# Shaping a minibinder for p-hydroxyphenylacetate hydroxylase

Our target is p-hydroxyphenylacetate hydroxylase, from Pseudomonadota.

Target sequence: MKQANPLLEKLQTILPTIAKNAAQAEQDRTPPEENIRLLKEIGFFRAFQPKAYGGSEISLPEFADCVAALAGACGGTAWGASLLATHNHQMAMFSKQAQDEFWGDYADATASSSIAPFGKIEETEGGVIFNGDMRWSSGCDHADWAILGFNRFDEDGNKVYCFGVVPRQQYKIVDDWYAAGMKSSGTKTLELRDVFIPEHRIETAKGMMEGYSAGFDLYPDSDIYYTPYRPYFACGFAAIS

Starting binder: SSEEDKIQAEEVASDIVQVVGFMDPEEAKESVKEILILALEEGIDISKVAEIIVELGKKYNLDEVVEIVKEEIKKLKQ

Computed backbone of the complex, before any changes:
């Protein structure tokens, strides 16, 4: 049976414009606003968003074909945009309350990430106070949220690897990515200072990997949420670029 | 736990692949060193990071990444 890919068909109509903008992406050091707007209009960032919020929940092979086509037009746009789109799979593993905050008022919201556990936290009432220079966050100029990695410690002193999400207004983007190859990806540092992250915006990596995060069971009929999160899932798509 | 340690090592490996894949070689080596030092500070097993990168190198044909990481880990263990 021939596999239909409606997103790829739509993407092909905007590839000439994205290719035309590739030099501007390199000069601007981030994917051009026009490229992101066009991708948003065709539903590219809806690929792994839950249908409950208007997402399309397409298959991994369908998305991979789209990333390959996009990379042929502009590698930096493909890198940054594919990560923003695939982070929505991880966003769906957070609590229902967190997801309502992500997508309730703005259904096209996306997140950038820096999820290696390099953030530092202090425990406080109702959550944590987070500090860090969270490096290598691709596409972050265009994201509405950030997914951040850190370690907590349980009552027995065991390390617990966690992800927290914060809205764009709570971090500063520092452009320290001057590598010659992929300036157009918009890979930058997220600076966070004394940022409160409430418990409902925190999940454990183990919970996401083993299928017991707060969001995991919300979508039992979906073809894409029966698979738990894997740390390098997004990297695999970006590597195609 | 060993599963937690593996997950952290996988994410560190992902950061390294991103850096080496898209930086000038000299800048990539310095960034790889920085990432590995941060991982050590967090108690992450950098030998496990190297194992994951070897596996990724086979899957995605990233021989240059594998060689840079092996070299930088060797330097840190001296």
């Amino acid at each position: 049976m021939k596999q239909a890919n409606p997103l790829l068909e739509k993407l092909q109509t905007i590839l000439p414009t994205i290719a035309k903008n590739a030099a501007q992406a390199e000069q601007d050091r981030t994917p051009p606003e026009e490229n992101i707007r066009l991708l948003k209009e065709i539903g590219f960032f809806r690929a792994f968003q839950p249908k409950a919020y208007g997402g399309s929940e397409i298959s991994l092979p369908e998305f991979a074909d789209c990333v390959a086509a996009l990379a042929g037009a502009c590698g930096g746009t493909a890198w940054g945009a594919s990560l923003l789109a695939t982070h929505n799979h991880q966003m769906a593993m957070f609590s229902k309350q967190a997801q309502d905050e992500f997508w309730g008022d703005y259904a096209d919201a996306t997140a950038s990430s820096s999820i290696a556990p390099f953030g530092k936290i202090e425990e406080t009432e109702g959550g944590v106070i987070f500090n860090g220079d969270m490096r290598w966050s691709s596409g972050c100029d265009h994201a509405d949220w950030a997914i951040l990695g850190f370690n907590r410690f349980d009552e027995d002193g065991n390390k617990v690897y966690c992800f927290g999400v914060v809205p764009r207004q709570q971090y500063k983007i520092v452009d320290d990515w001057y590598a010659a190859g992929m300036k157009s990806s918009g890979t930058k540092t997220l600076e966070l200072r004394d940022v409160f992250i409430p418990e409902h915006r925190i999940e454990t990596a183990k919970g996401m990997m083993e299928g017991y995060s707060a969001g995991f069971d919300l979508y039992p009929d979906s073809d894409i949420y029966y698979t738990p999160y894997r740390p390098y899932f997004a990297c695999g798509f970006a590597a195609i670029s | 736990s060993s599963e937690e340690d593996k997950i952290q090592a996988e994410e560190v490996a992902s950061d390294i692949v991103q850096v080496v894949g898209f930086m000038d070689p000299e800048e990539a080596k310095e960034s790889v060193k920085e990432i590995l030092i941060l991982a050590l500070e967090e108690g992450i097993d950098i030998s496990k990071v190297a194992e994951i990168i070897v596996e990724l190198g086979k899957k995605y044909n990233l021989d240059e990444v594998v060689e840079i990481v092996k070299e930088e880990i060797k330097k840190l263990k001296q």

Every structure and binding effect here is computed by a prediction model, not measured in a laboratory.

## The binder's first helix

We begin with two replacements in the binder, Gln8 to Ala and Gln18 to Glu. Gln8 hydrogen-bonds to the target's Asn151 and Lys159, while Gln18 rests on its Trp79. With these in place, predicted binding falls sharply, and no reliable pose emerges. Alanine cannot make those hydrogen bonds, and a negative charge may sit poorly beside tryptophan.

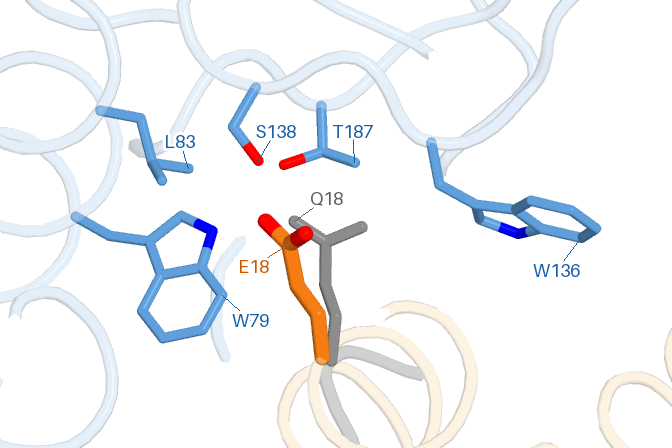
Gln18 to Glu, overlaid on the earlier pose near Trp79 and Leu83, with the old side chain gray, the new one orange and target residues blue. Only one of the repeated predictions is pictured each time, with dashes for its possible hydrogen bonds; the description keeps to bonds found in a majority of the models.

Next come Ile7 to Lys, Gln8 to Asn and Phe22 to Asp. Ile7 touches target Tyr161 and Met209, Gln8 holds its hydrogen bonds, and Phe22 meets target Trp79 and Met182. The modelled complex seems far more loosely bound, with no trustworthy placement. Putting charges on two greasy patches is a plausible cause.

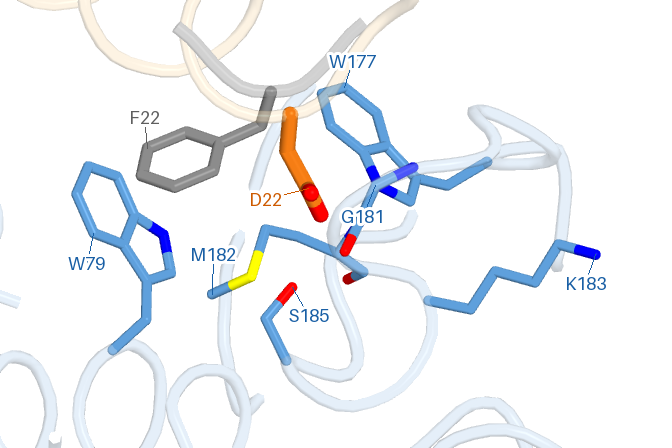
Phe22 to Asp, overlaid on the earlier pose near target Trp79 and Met182.

Now consider Glu11 to Lys and Met23 to Phe. Glu11 lies against target Ile115 and Pro231, and Met23, in the loop after the helix, against target Trp177. This mutant is predicted to bind much more weakly than the running best, still our starting design. Its pose is uncertain, so contacts cannot explain the loss.

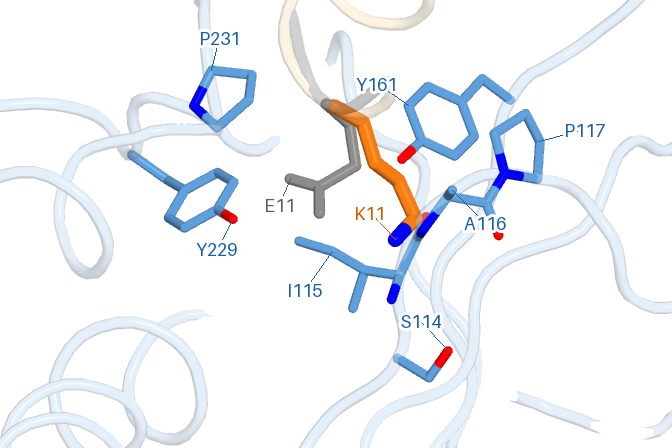
Glu11 to Lys, overlaid on the earlier pose near target Ile115 and Pro231.

## Around the target's Phe118 and Arg135

Take Leu38 to Met and Tyr60 to Val. Leu38, on the second helix, leans on target Phe118; Tyr60, on the third, only grazes the target. With this pair, computed binding drops steeply, and the binder finds no dependable position. Methionine may fit less snugly, or losing tyrosine may disturb the binder's fold.

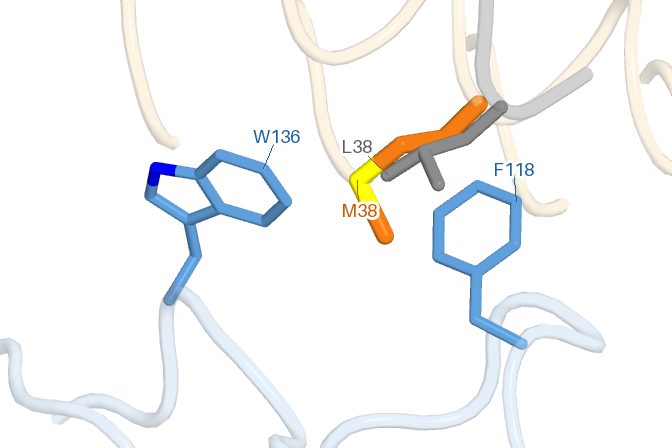
Leu38 to Met, beside target Phe118 and Trp136.

Then we have Glu11 to His and Leu38 to Trp, replacing the residues against target Ile115 and Pro231 and against Phe118, respectively. The predicted complex seems more loosely bound. His11 reaches target Tyr161, Phe163 and Tyr229, and Trp38 adds target Arg135 and Trp136. But the binder shifts, losing contacts with target Trp79, Trp177 and Met182. Local gains apparently come at a cost elsewhere.

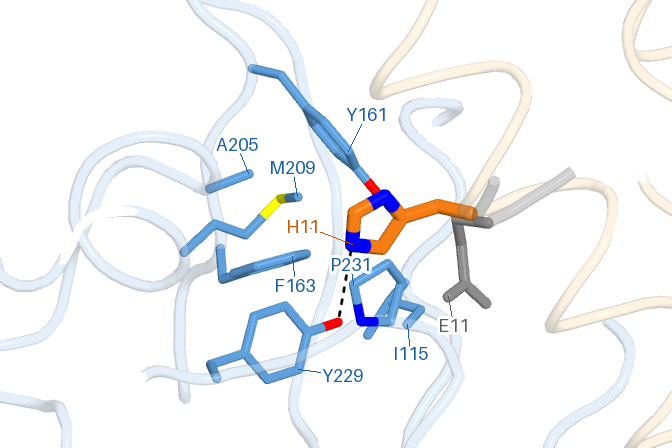
Glu11 to His, among target Ile115, Tyr161, Phe163 and Tyr229.

Our next mutant carries Glu34 to Tyr and Leu38 to Asn. Glu34 forms a salt bridge with target Arg135, near Leu38's contact with Phe118. It is expected to bind far more weakly than the running best. The pose changes, and neither new residue keeps steady contact, probably because both the charge pair and the hydrophobic partner are gone.

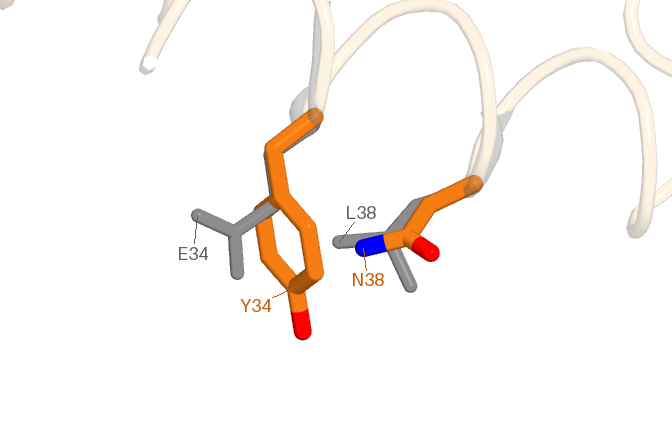
Glu34 to Tyr and Leu38 to Asn, with no target residue close enough to draw.

What about Asp15 to Val and Glu34 to Asp? Asp15 brushes target Ala116, Phe118 and Trp136, and Glu34 pairs with target Arg135. With these in place, predicted binding falls a long way, leaving no credible pose. The shorter acid may not reach the arginine, and valine is a poor helix former. So far, we have kept nothing.

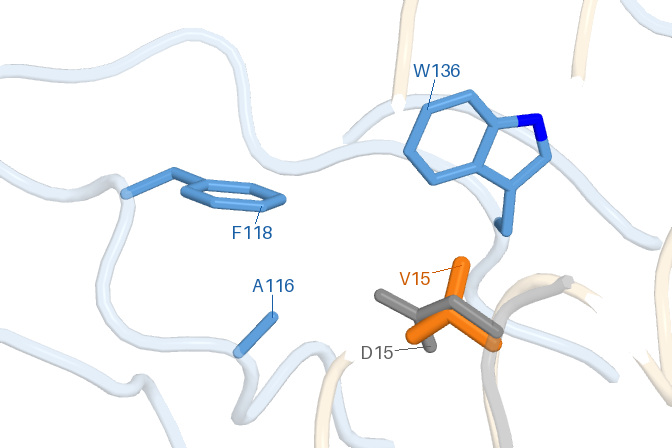
Asp15 to Val, overlaid on the earlier pose near target Ala116, Phe118 and Trp136.

## The middle of the first helix

Here we combine Gln8 to Glu, Glu11 to Trp and Asp15 to Gln. Gln8 bonds to target Asn151 and Lys159, Glu11 touches target Ile115 and Pro231, and Asp15 makes only glancing contact. The modelled complex seems more tightly bound, and this becomes the running best.

Trp11 keeps the old contacts and adds target Tyr161, Phe163, Ala205, Met209 and Tyr229. Glu8 still bonds to Asn151 and now forms a salt bridge with Lys159, while Gln15 rests on target Ala116. A large ring in a hydrophobic pocket, beside a charge pair, is a likely explanation, although we cannot divide the credit.

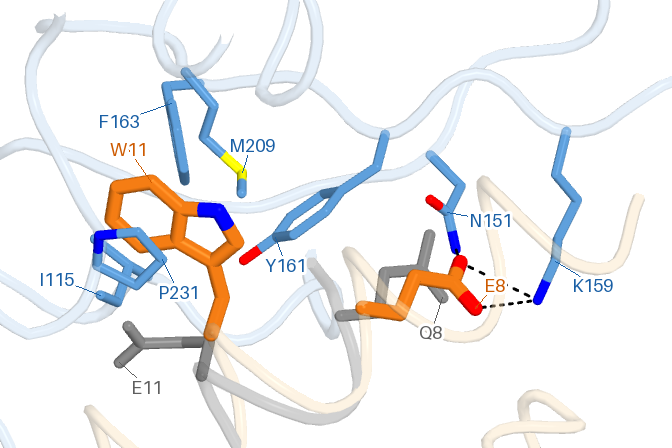
Glu11 to Trp and Gln8 to Glu, with target Ile115, Asn151, Lys159, Tyr161 and Phe163.

From there, we try Ile7 to Leu, Ser14 to Gly and Glu27 to Met. Ile7 touches target Tyr161, Lys206 and Met209; Ser14 and Glu27 hydrogen-bond to the target backbone at Pro231 and Gly186, respectively. This mutant is predicted to bind much more weakly than the running best, and cannot be placed reliably. Both side-chain hydrogen bonds become impossible, and glycine may loosen the helix.

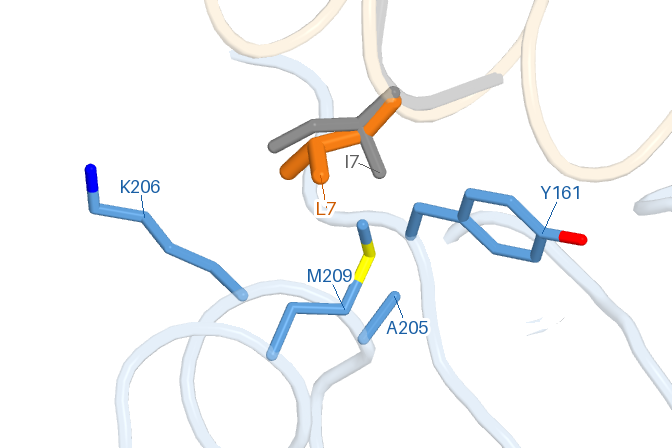
Ile7 to Leu, near target Tyr161, Lys206 and Met209.

Next are Trp11 to Asp, Gln18 to Glu and Ser31 to Thr. Trp11 fills its pocket, Gln18 now touches target Leu83, and Ser31 hydrogen-bonds to target Trp136. With these, computed binding plunges. In a different pose, Asp11 and Thr31 have no stable partners, and Glu18 just skims target Ile115. A small acid is presumably a poor substitute for the pocket's ring.

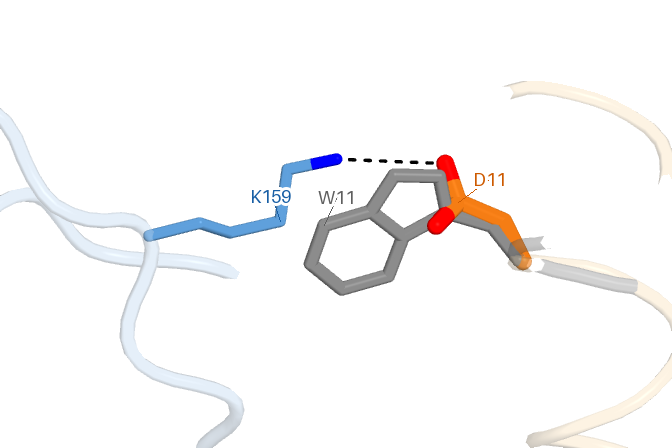
Trp11 to Asp, with the old binder overlaid on the new pose and target Lys159 drawn.

## The target's Lys159 strand and Trp136 surface

We turn to Glu4 to Asp and Ile35 to Asn. Glu4 lies along target Lys159 and Val160 and bonds to Tyr161's backbone; Ile35 touches target Phe118 and Trp136. The predicted complex seems about as tightly bound, so the running best stands. Asp4 forms a salt bridge with target Lys206 as binder Glu3 loses its own, and Asn35 keeps only Trp136. Both positions appear to have some latitude.

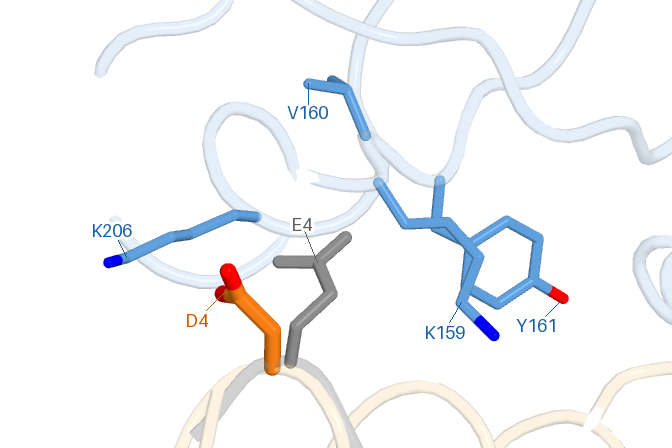
Glu4 to Asp, near target Lys159, Tyr161 and Lys206.

Consider Trp11 to Glu, Met23 to Leu and Leu38 to Phe. Trp11 occupies the pocket, Met23 now hardly meets the target, and Leu38 touches target Phe118 and Trp136. This mutant is expected to bind far more weakly than the running best, with no convincing pose. Losing the tryptophan is a natural suspect, but every mutant replacing Leu38 has also fared worse.

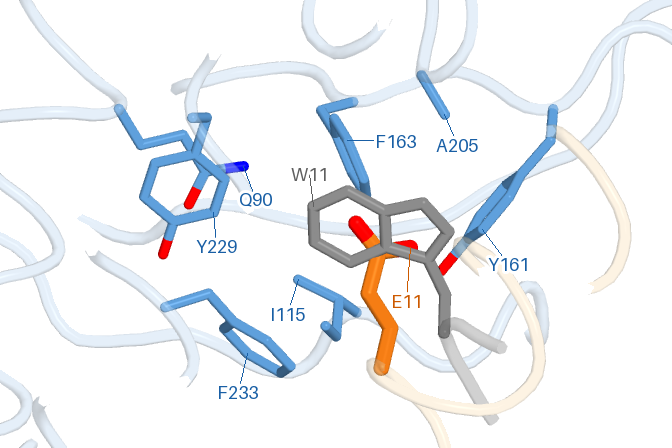
Trp11 to Glu, among target Ile115, Tyr161, Phe163 and Tyr229.

Now take Glu4 to Gln and Met23 to Ala. Glu4 runs along the target's Lys159 strand, and Met23 grazes target Trp136 and Thr187. With these in place, predicted binding rises, and both join the running best. Gln4 keeps the strand contacts and adds a hydrogen bond to target Asn151, while Ala23 merely brushes target Trp177. Binder Glu10 and Ser14 also gain contacts with target Tyr232. An amide can donate hydrogen bonds as well as accept them, which may help, but neither replacement is tested alone.

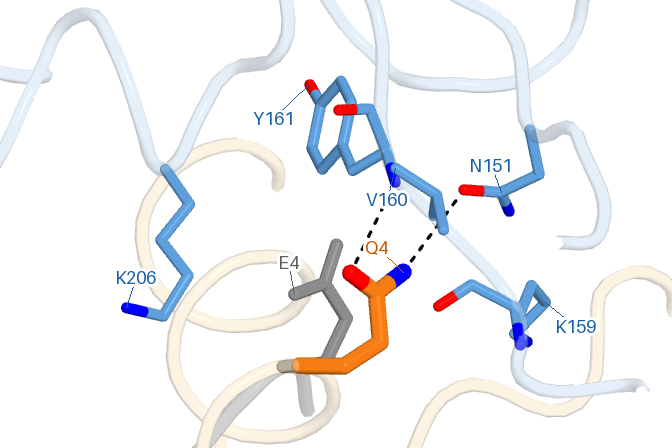
Glu4 to Gln, beside target Asn151, Lys159, Val160 and Tyr161.

## From the target's Gly181 loop to its Tyr232

Next come Asp24 to Pro and Glu27 to Tyr. Asp24 barely reaches target Gly181, while Glu27 now bonds to the target backbone at Ala180 and Gly181. The modelled complex seems just as tightly bound, and we keep neither. Pro24 has no lasting contact, Tyr27 rests on target Met182, and the recently gained Tyr232 contacts disappear. New packing may offset the lost bonds.

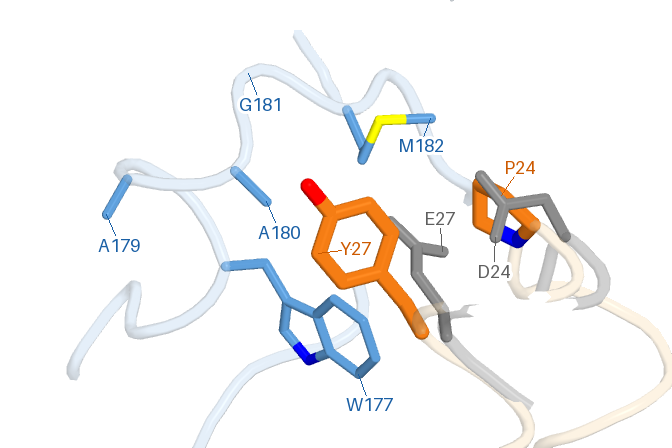
Glu27 to Tyr and Asp24 to Pro, near target Ala180, Gly181 and Met182.

Then we try Gln4 to Glu, Trp11 to Glu and Gln15 to Glu. Gln4 bonds to target Asn151 and Tyr161, Trp11 sits in the pocket, and Gln15 now touches target Trp136. This mutant is predicted to bind much more weakly than the running best. Glu15 keeps Trp136, but Glu4 and Glu11 each retain only Tyr161, and binder Glu10 loses bonds to target Tyr232. The largely emptied pocket probably contributes.

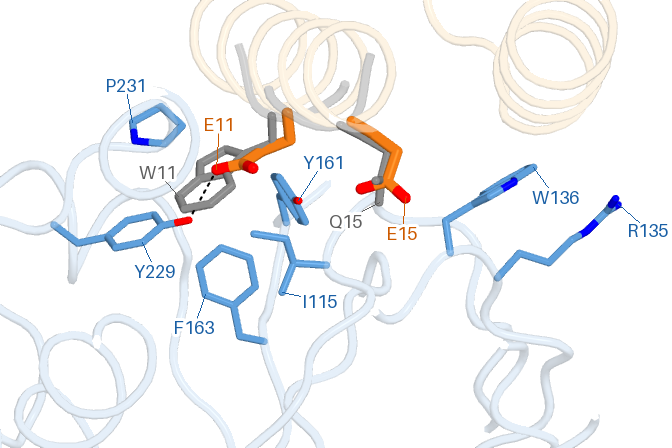
Trp11 to Glu and Gln15 to Glu, with target Ile115, Trp136, Tyr161 and Phe163.

Consider Glu8 to Arg and Ala13 to Glu. Glu8 engages target Asn151 and Lys159, and Ala13 skims target Tyr232. With this pair, computed binding falls sharply. Arg8 bonds to Lys159's backbone but loses the salt bridge and the Asn151 bond. Glu13 bonds to Tyr232 as binder Glu10 lets go. A positive charge beside the lysine may be costly, and the glutamates may compete for one tyrosine.

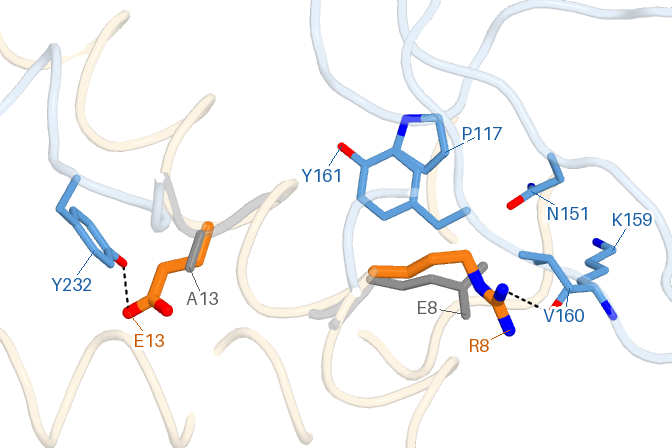
Glu8 to Arg and Ala13 to Glu, near target Asn151, Lys159 and Tyr232.

## Around the target's Trp79

Here we have Gln18 to Arg and Phe22 to Met. Both old residues touch target Trp79, and Gln18 also meets target Leu83. The predicted complex seems about as tightly bound, so the running best stays. Arg18 turns toward target Ser113 and Ile115. Met22 keeps Trp79, adds target Trp177 and Thr187, and makes a backbone hydrogen bond with target Met182. This region apparently accepts more than one arrangement.

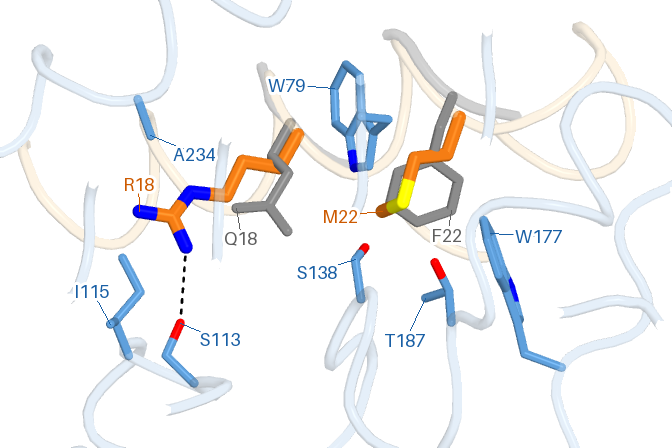
Phe22 to Met and Gln18 to Arg, with target Trp79, Ser113, Ile115 and Trp177.

## What this target wants

The overall best carries Glu4 to Gln, Gln8 to Glu, Glu11 to Trp, Asp15 to Gln and Met23 to Ala. It is predicted to bind far more strongly than the starting design, with a confidently modelled interface.

Final binder: SSEQDKIEAEWVASQIVQVVGFADPEEAKESVKEILILALEEGIDISKVAEIIVELGKKYNLDEVVEIVKEEIKKLKQ

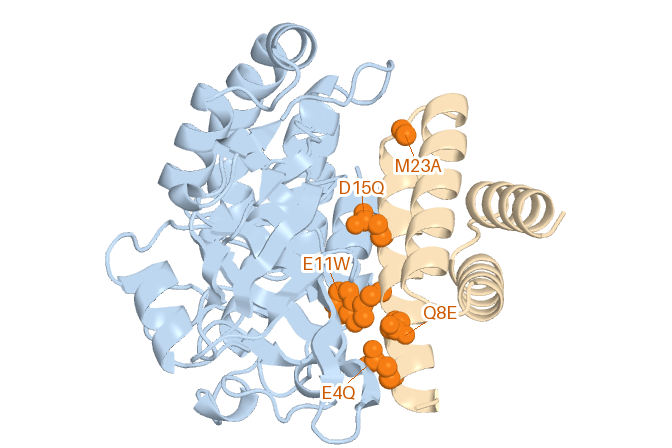
The whole final complex, with the target pale blue, the binder pale orange and side chains differing from the start as orange spheres.

Because replacements always come in groups, single-position lessons are inferences. On the first helix, the predictions favor tryptophan at 11, in the pocket lined by target Ile115, Tyr161, Phe163, Met209, Tyr229 and Pro231, with hydrophobic Ile7 alongside. They favor an amide at 4 and an acid at 8, facing target Asn151 and Lys159, and hydrogen bonds from Glu10 and Ser14 to target Tyr232 and Pro231.

Farther along, they favor neutral Gln15 against target Trp136, phenylalanine or methionine at 22 against target Trp79, and a small residue at 23. On the second helix, they favor keeping Glu34 for target Arg135 and Leu38 for target Phe118 and Trp136.

The predictions argue against a charge at 11, an acid at 18 or 22, and lysine at 7. They also discourage shortening position 8 or making it positive, and adding bulk at 38.